The binder covered a surface of the nitrous oxide reductase accessory protein NosL, from Undibacterium, formed by loops and short helical stretches that mixed acidic side chains with exposed leucine, methionine and tyrosine. All structures and binding effects described here were computed, not measured.

Target sequence: MKFKKKEVFGSYILAAFALTGVLSLSACDEDKAARQAAAKEITEKEICSLDGMTLADYPGPKAQIKYEGEKEVSFFCDTIEFFHAVLAPEQVRKIESMYVQDMGKANWDNPREYWMDPSNGYYVVDSKRQGSMGPTIASFSQEADAKKYMSEWGGKLLRFKEINKGMVDLSGGALHDEKM

Starting binder, a 69-residue minibinder with two helices: EKEKEKKLEKLEEKERLLDTLPLLRRKMRYYKEQIEKAKAGGGNSKKAKKKYEEFKERYREVKEEAEAL

Predicted structure:
Amino acid sequence: MKFKKKEVFGSYILAAFALTGVLSLSACDEDKAARQAAAKEITEKEICSLDGMTLADYPGPKAQIKYEGEKEVSFFCDTIEFFHAVLAPEQVRKIESMYVQDMGKANWDNPREYWMDPSNGYYVVDSKRQGSMGPTIASFSQEADAKKYMSEWGGKLLRFKEINKGMVDLSGGALHDEKM
Amino acid sequence: EKEKEKKLEKLEEKERLLDTLPLLRRKMRYYKEQIEKAKAGGGNSKKAKKKYEEFKERYREVKEEAEAL
């Protein structure tokens, strides 16, 4: 496959140079790339932002958000927690970058690596596989991996924009906790 | 000016802590259910019990911290 890579490399590196001067405001990816911080890899030390637990002690898909003006990445033990945070309308911090894990590639019981842009993801809700707090939202970069997961665990396939606040609303427990 | 920034930061921190309480209750409920399922199925409940107690303690800590702000 030698000429395939050579043709792509040779022909369109120069074309990127030609695009710099014209209709590039909406097509310029430099602003997008400049706003994305690289994903931070999980070690044994990371603490989940919402529950304060050690992230590495829990199974299932993880997420992270880098907020503008903050030095540290906020980690989430579960994608339900991530979507709860992202869909909250009253947050005052701007998001520089966010990632979820691709569970088509990551190990479910000890998930590491494989961070992906959440907006491009395939998500399975209502599946039988257990995450950090029971039912979770499994995240995948490839539709085929999501469908393979569903054949084993069930659930419903959604895209990022189809996940709504009601699916990740945690307030019901607080409203009914009379002992507190 | 600087006082206004500090007041806003404390309010935001308090709200984040208070928003954590429903999540911690849900996790406590889940692991309490896992304890019961393990007992009913004849399985080992030690891991689920440990996680339940950790979330219960975290709930207490977060509630106290939020009340102090």

## Variant 1

Swapping glutamate 12 to glutamine, arginine 26 to methionine and tyrosine 31 to phenylalanine, all in the binder's first helix, was predicted to weaken binding. No reliable pose emerged. Glu12 had only grazed target Val92, whereas Arg26 had rested on target Met133 and Tyr31 had hydrogen-bonded to the target's Ser132 backbone. Phenylalanine lacks the hydroxyl for that bond, but the three effects could not be separated.

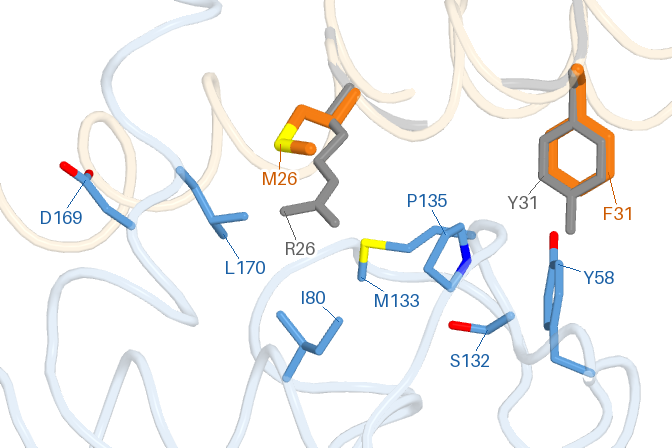
Arginine 26 to methionine and tyrosine 31 to phenylalanine, overlaid on the earlier pose (old side chains gray, new orange), near target Tyr58, Ser132 and Met133 (blue). Dashes in these pictures mark polar contacts in a single prediction; some don't hold up in repeat predictions, and the text doesn't count them.

## Variant 2

Changing proline 22 to arginine, arginine 25 to lysine and tyrosine 30 to lysine was predicted to be damaging. The complex again could not be modelled with confidence. These first-helix residues had contacted target Leu170, Asp177 (through a salt bridge) and the Gln130–Gly134 loop, respectively. No single swap could be blamed.

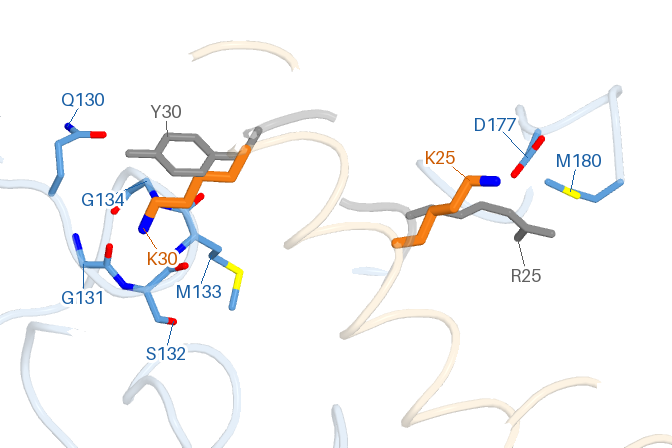
Tyrosine 30 to lysine and arginine 25 to lysine, overlaid on the earlier pose, near target Gln130, Met133 and Asp177.

## Variant 3

The lone swap of tyrosine 31 to serine was expected to give a weaker binder. Its placement was uncertain. Serine is probably too short to replace tyrosine's packing against target Tyr58 or its bond to the target's Ser132 backbone.

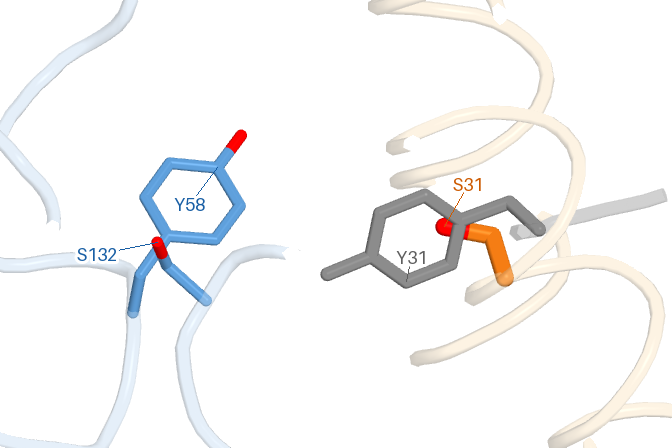
Tyrosine 31 to serine, with target Tyr58 and Ser132.

## Variant 4

Together, leucine 18 to glutamate, phenylalanine 55 to alanine and alanine 66 to tyrosine were predicted to be advantageous, and this variant became the current lead. Positions 18 and 66 made no stable target contact before or after. In the second helix, Phe55 had covered target Asp51, Met53 and Tyr58, while alanine only brushed Met53. Binder Arg26 gained a hydrogen bond to the target's Pro135 backbone, but the contacts did not clearly explain the improvement.

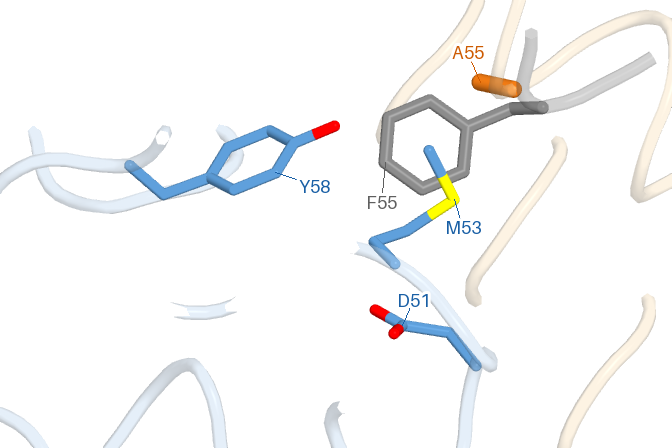
Phenylalanine 55 to alanine, with target Asp51, Met53 and Tyr58.

## Variant 5

Swapping lysine 27 to threonine, tyrosine 30 to leucine and glutamate 33 to histidine was predicted to be tolerated, without displacing the current lead. Position 27 lost salt bridges to target Asp51 and Glu81, Leu30 touched only target Met133, and position 33 stayed clear of the interface. New second-helix contacts, including a salt bridge from binder Lys50 to target Asp57, may have compensated.

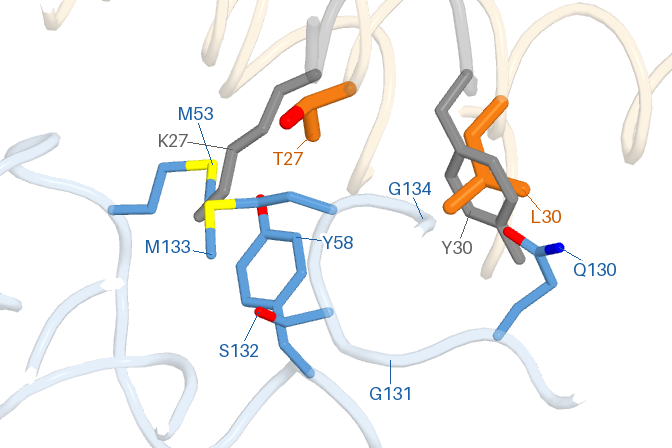
Lysine 27 to threonine and tyrosine 30 to leucine, with target Met53, Gln130 and Met133.

## Variant 6

Arginine 26 to asparagine was predicted to weaken binding. Arginine had lain against target Met133 and bonded to the Pro135 backbone, whereas asparagine bonded to the target's Leu170 backbone. The shorter side chain apparently could not replace arginine's reach and packing.

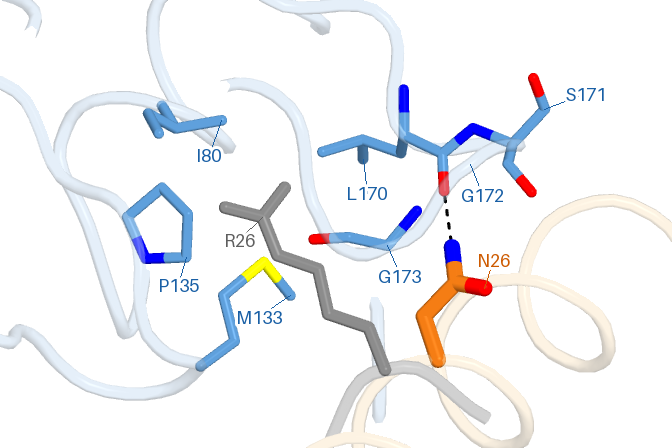
Arginine 26 to asparagine, with target Met133, Pro135 and Leu170.

## Variant 7

A much weaker binder was expected from lysine 51 to tyrosine, in the second helix. Tyrosine kept the hydrogen bond to the target's Asp57 backbone and the contact with target Tyr58, but no longer packed against Asp57. That small difference hardly explained the penalty, and losing a positive charge beside the aspartate may have mattered more.

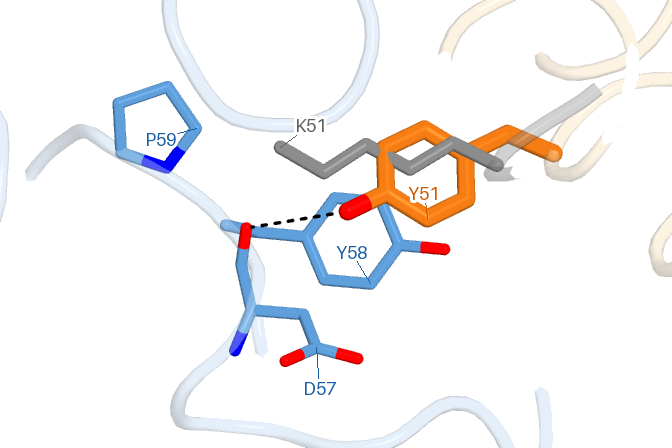
Lysine 51 to tyrosine, with target Asp57 and Tyr58.

## Variant 8

Proline 22 to arginine, this time alone, was predicted to strengthen binding and gave the new current lead. Both residues contacted target Leu170, and binder Met28 gained contact with target Met180. Proline interrupts helical hydrogen bonding, so its removal may have steadied the first helix.

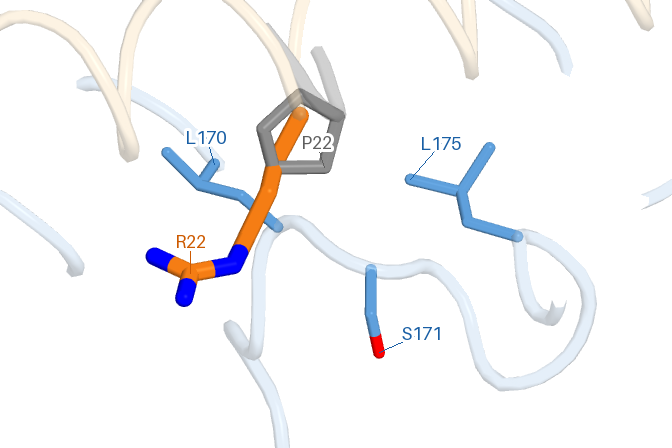
Proline 22 to arginine, with target Leu170 and Ser171.

## Variant 9

Swapping lysine 51 to glutamate was predicted to be highly damaging. Glutamate hydrogen-bonded to target Tyr58, but lost the bond to the Asp57 backbone and placed a negative charge near that aspartate. Together with the tyrosine result, this suggested a preference for positive charge here.

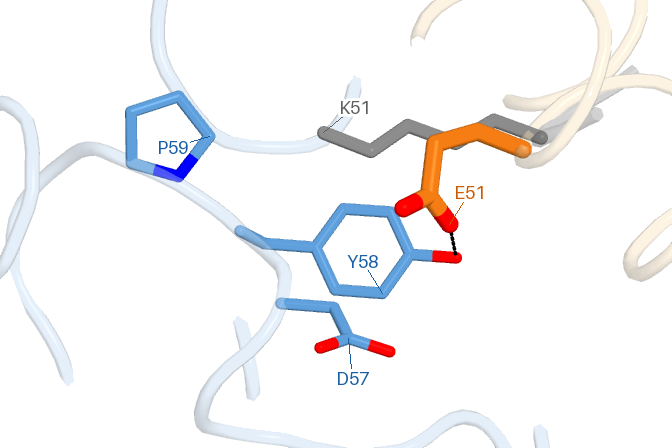
Lysine 51 to glutamate, with target Asp57 and Tyr58.

## Variant 10

With aspartate 19 to phenylalanine, the design was expected to be a much stronger binder, and it became the current lead. In the first helix, aspartate had hydrogen-bonded to target His84 but sat near the like-charged Glu90. Phenylalanine packed against target Leu50, Glu81, His84, Asp169 and Leu170, probably burying nonpolar surface while relieving repulsion. The pose shifted, bringing binder Glu12 against target Glu90, Gln91 and Val92.

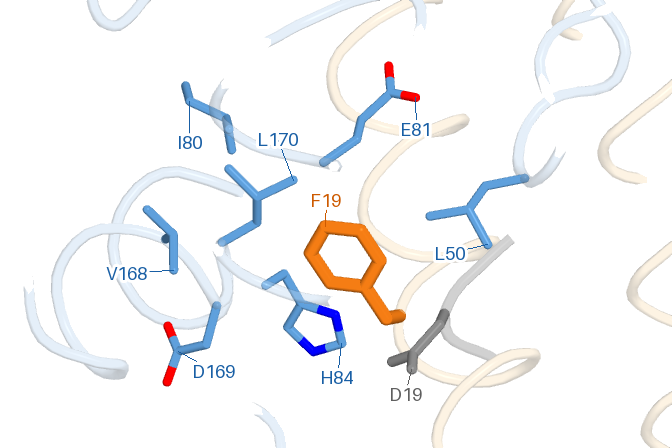
Aspartate 19 to phenylalanine, with target Leu50, Glu81, His84, Asp169 and Leu170.

## Variant 11

On its own, tyrosine 30 to lysine was predicted to be damaging. The ring had spanned target Gln130, Met133 and Gly134. Lysine kept only Met133 and added a hydrogen bond to the target's Gly131 backbone, suggesting that this loop suited a nonpolar face better than a flexible, charged chain.

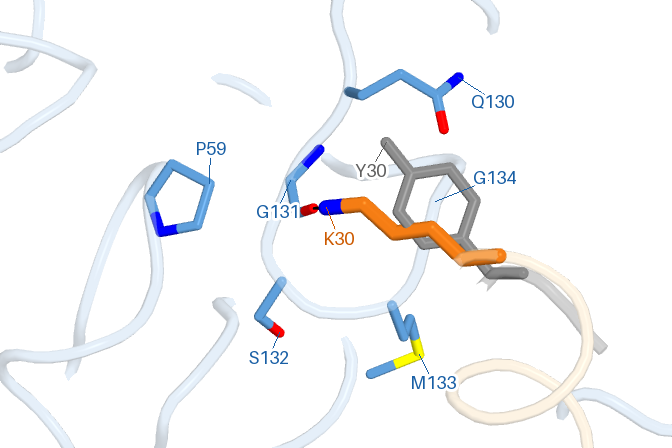
Tyrosine 30 to lysine, with target Gln130, Gly131, Met133 and Gly134.

## Variant 12

Combining leucine 8 to isoleucine, glutamate 12 to lysine and phenylalanine 19 to leucine was predicted to weaken binding greatly. The pose moved, and positions 8 and 12 lost stable contact, including Glu12's salt bridge to target Arg93. Leu19 retained target Leu50, His84 and Leu170 but not Glu81 or Asp169. Poorer filling of that patch was a plausible cause, though it was not isolated.

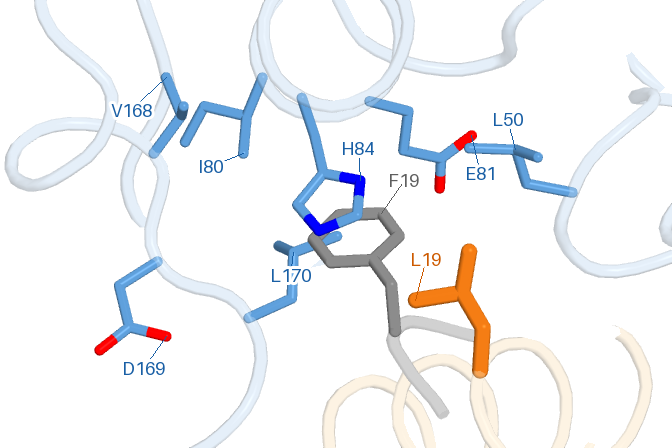
Phenylalanine 19 to leucine, with target Leu50, Glu81, His84, Asp169 and Leu170.

## Variant 13

The swaps leucine 23 to valine, lysine 27 to isoleucine and lysine 50 to arginine were expected to yield a weaker binder. The smaller Val23 no longer reached target Asp51, and Ile27 touched that aspartate but could not form lysine's salt bridge. Position 50 made no lasting contact either way. Either loss could have contributed, as could valine's lower helix propensity.

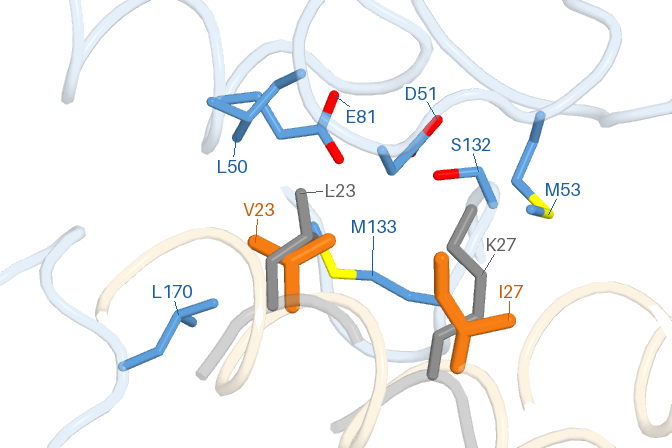
Leucine 23 to valine and lysine 27 to isoleucine, with target Asp51, Glu81 and Met133.

## Variant 14

Glutamate 12 to lysine, glutamate 15 to lysine and tyrosine 30 to phenylalanine were predicted to be tolerated, and the current lead was kept. Phe30 preserved all of tyrosine's loop packing, suggesting that the hydroxyl was dispensable. The lysines gave up the salt bridge to target Arg93 and the hydrogen bond to target His84, but both lay against target Glu90, where positive charge may have offset those losses.

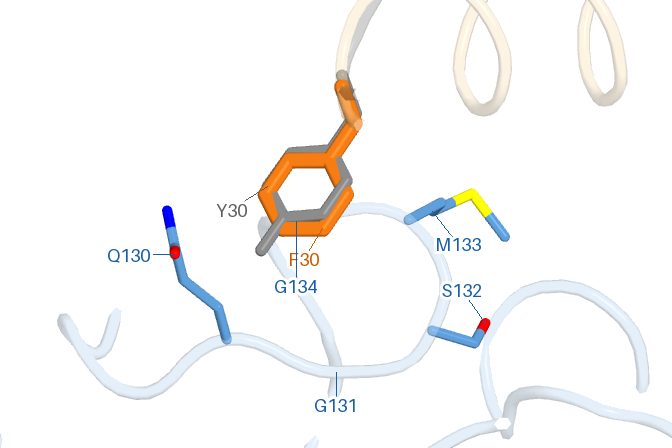
Tyrosine 30 to phenylalanine, with target Gln130, Met133 and Gly134.

## Variant 15

Weaker binding was predicted for arginine 16 to tyrosine, lysine 51 to arginine and glutamate 54 to lysine. Tyr16 kept contact with target Leu50 and added a bond to the target's Ser49 backbone. Arg51 still engaged target Asp57 and Tyr58, and Lys54 still touched target Met53. These contacts did not account for the decline.

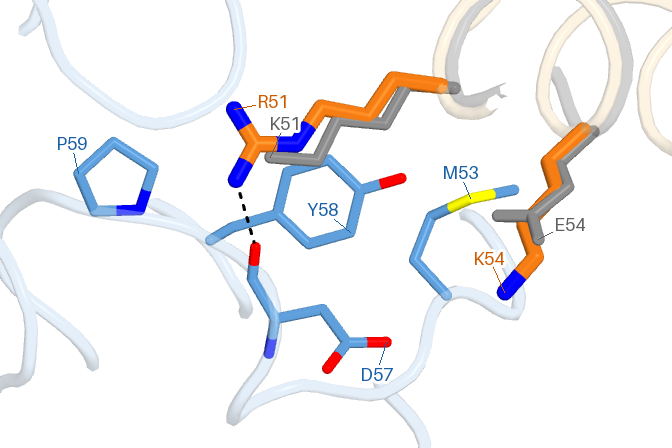
Lysine 51 to arginine and glutamate 54 to lysine, with target Met53, Asp57 and Tyr58.

## Final design and target preferences

Variant 10 was the best overall, with a confidently modelled interface and much stronger predicted binding than the start. It carried leucine 18 to glutamate, aspartate 19 to phenylalanine, proline 22 to arginine, phenylalanine 55 to alanine and alanine 66 to tyrosine.

Final sequence: EKEKEKKLEKLEEKERLEFTLRLLRRKMRYYKEQIEKAKAGGGNSKKAKKKYEEAKERYREVKEEYEAL

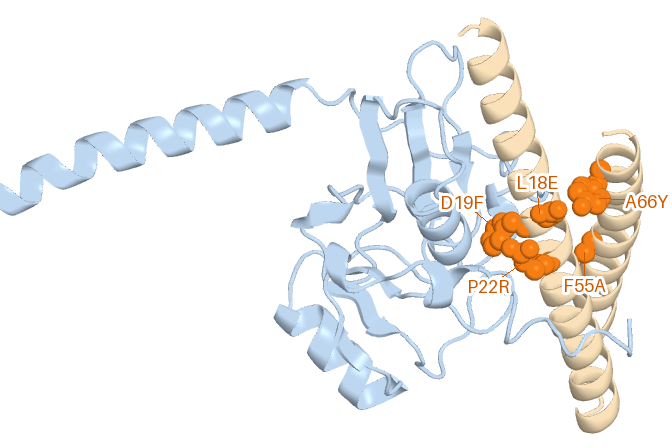
The final complex, with the target pale blue, the binder pale orange and side chains that differ from the start as orange spheres.

The predictions favored phenylalanine at binder position 19, against target Leu50, His84 and Leu170, and lysine at position 51, beside target Asp57. Along the target's Gln130–Pro135 loop, they favored a long arginine at 26, an uncharged, preferably aromatic residue at 30, and tyrosine at 31, which also reached target Tyr58. Arginine was preferred at 22. Support for binder Leu23 and Lys27 near target Asp51 was less direct, coming only from combined swaps. The predictions argued against aspartate at 19, proline at 22, short polar residues at 26 or 31, lysine at 30, and glutamate or tyrosine at 51.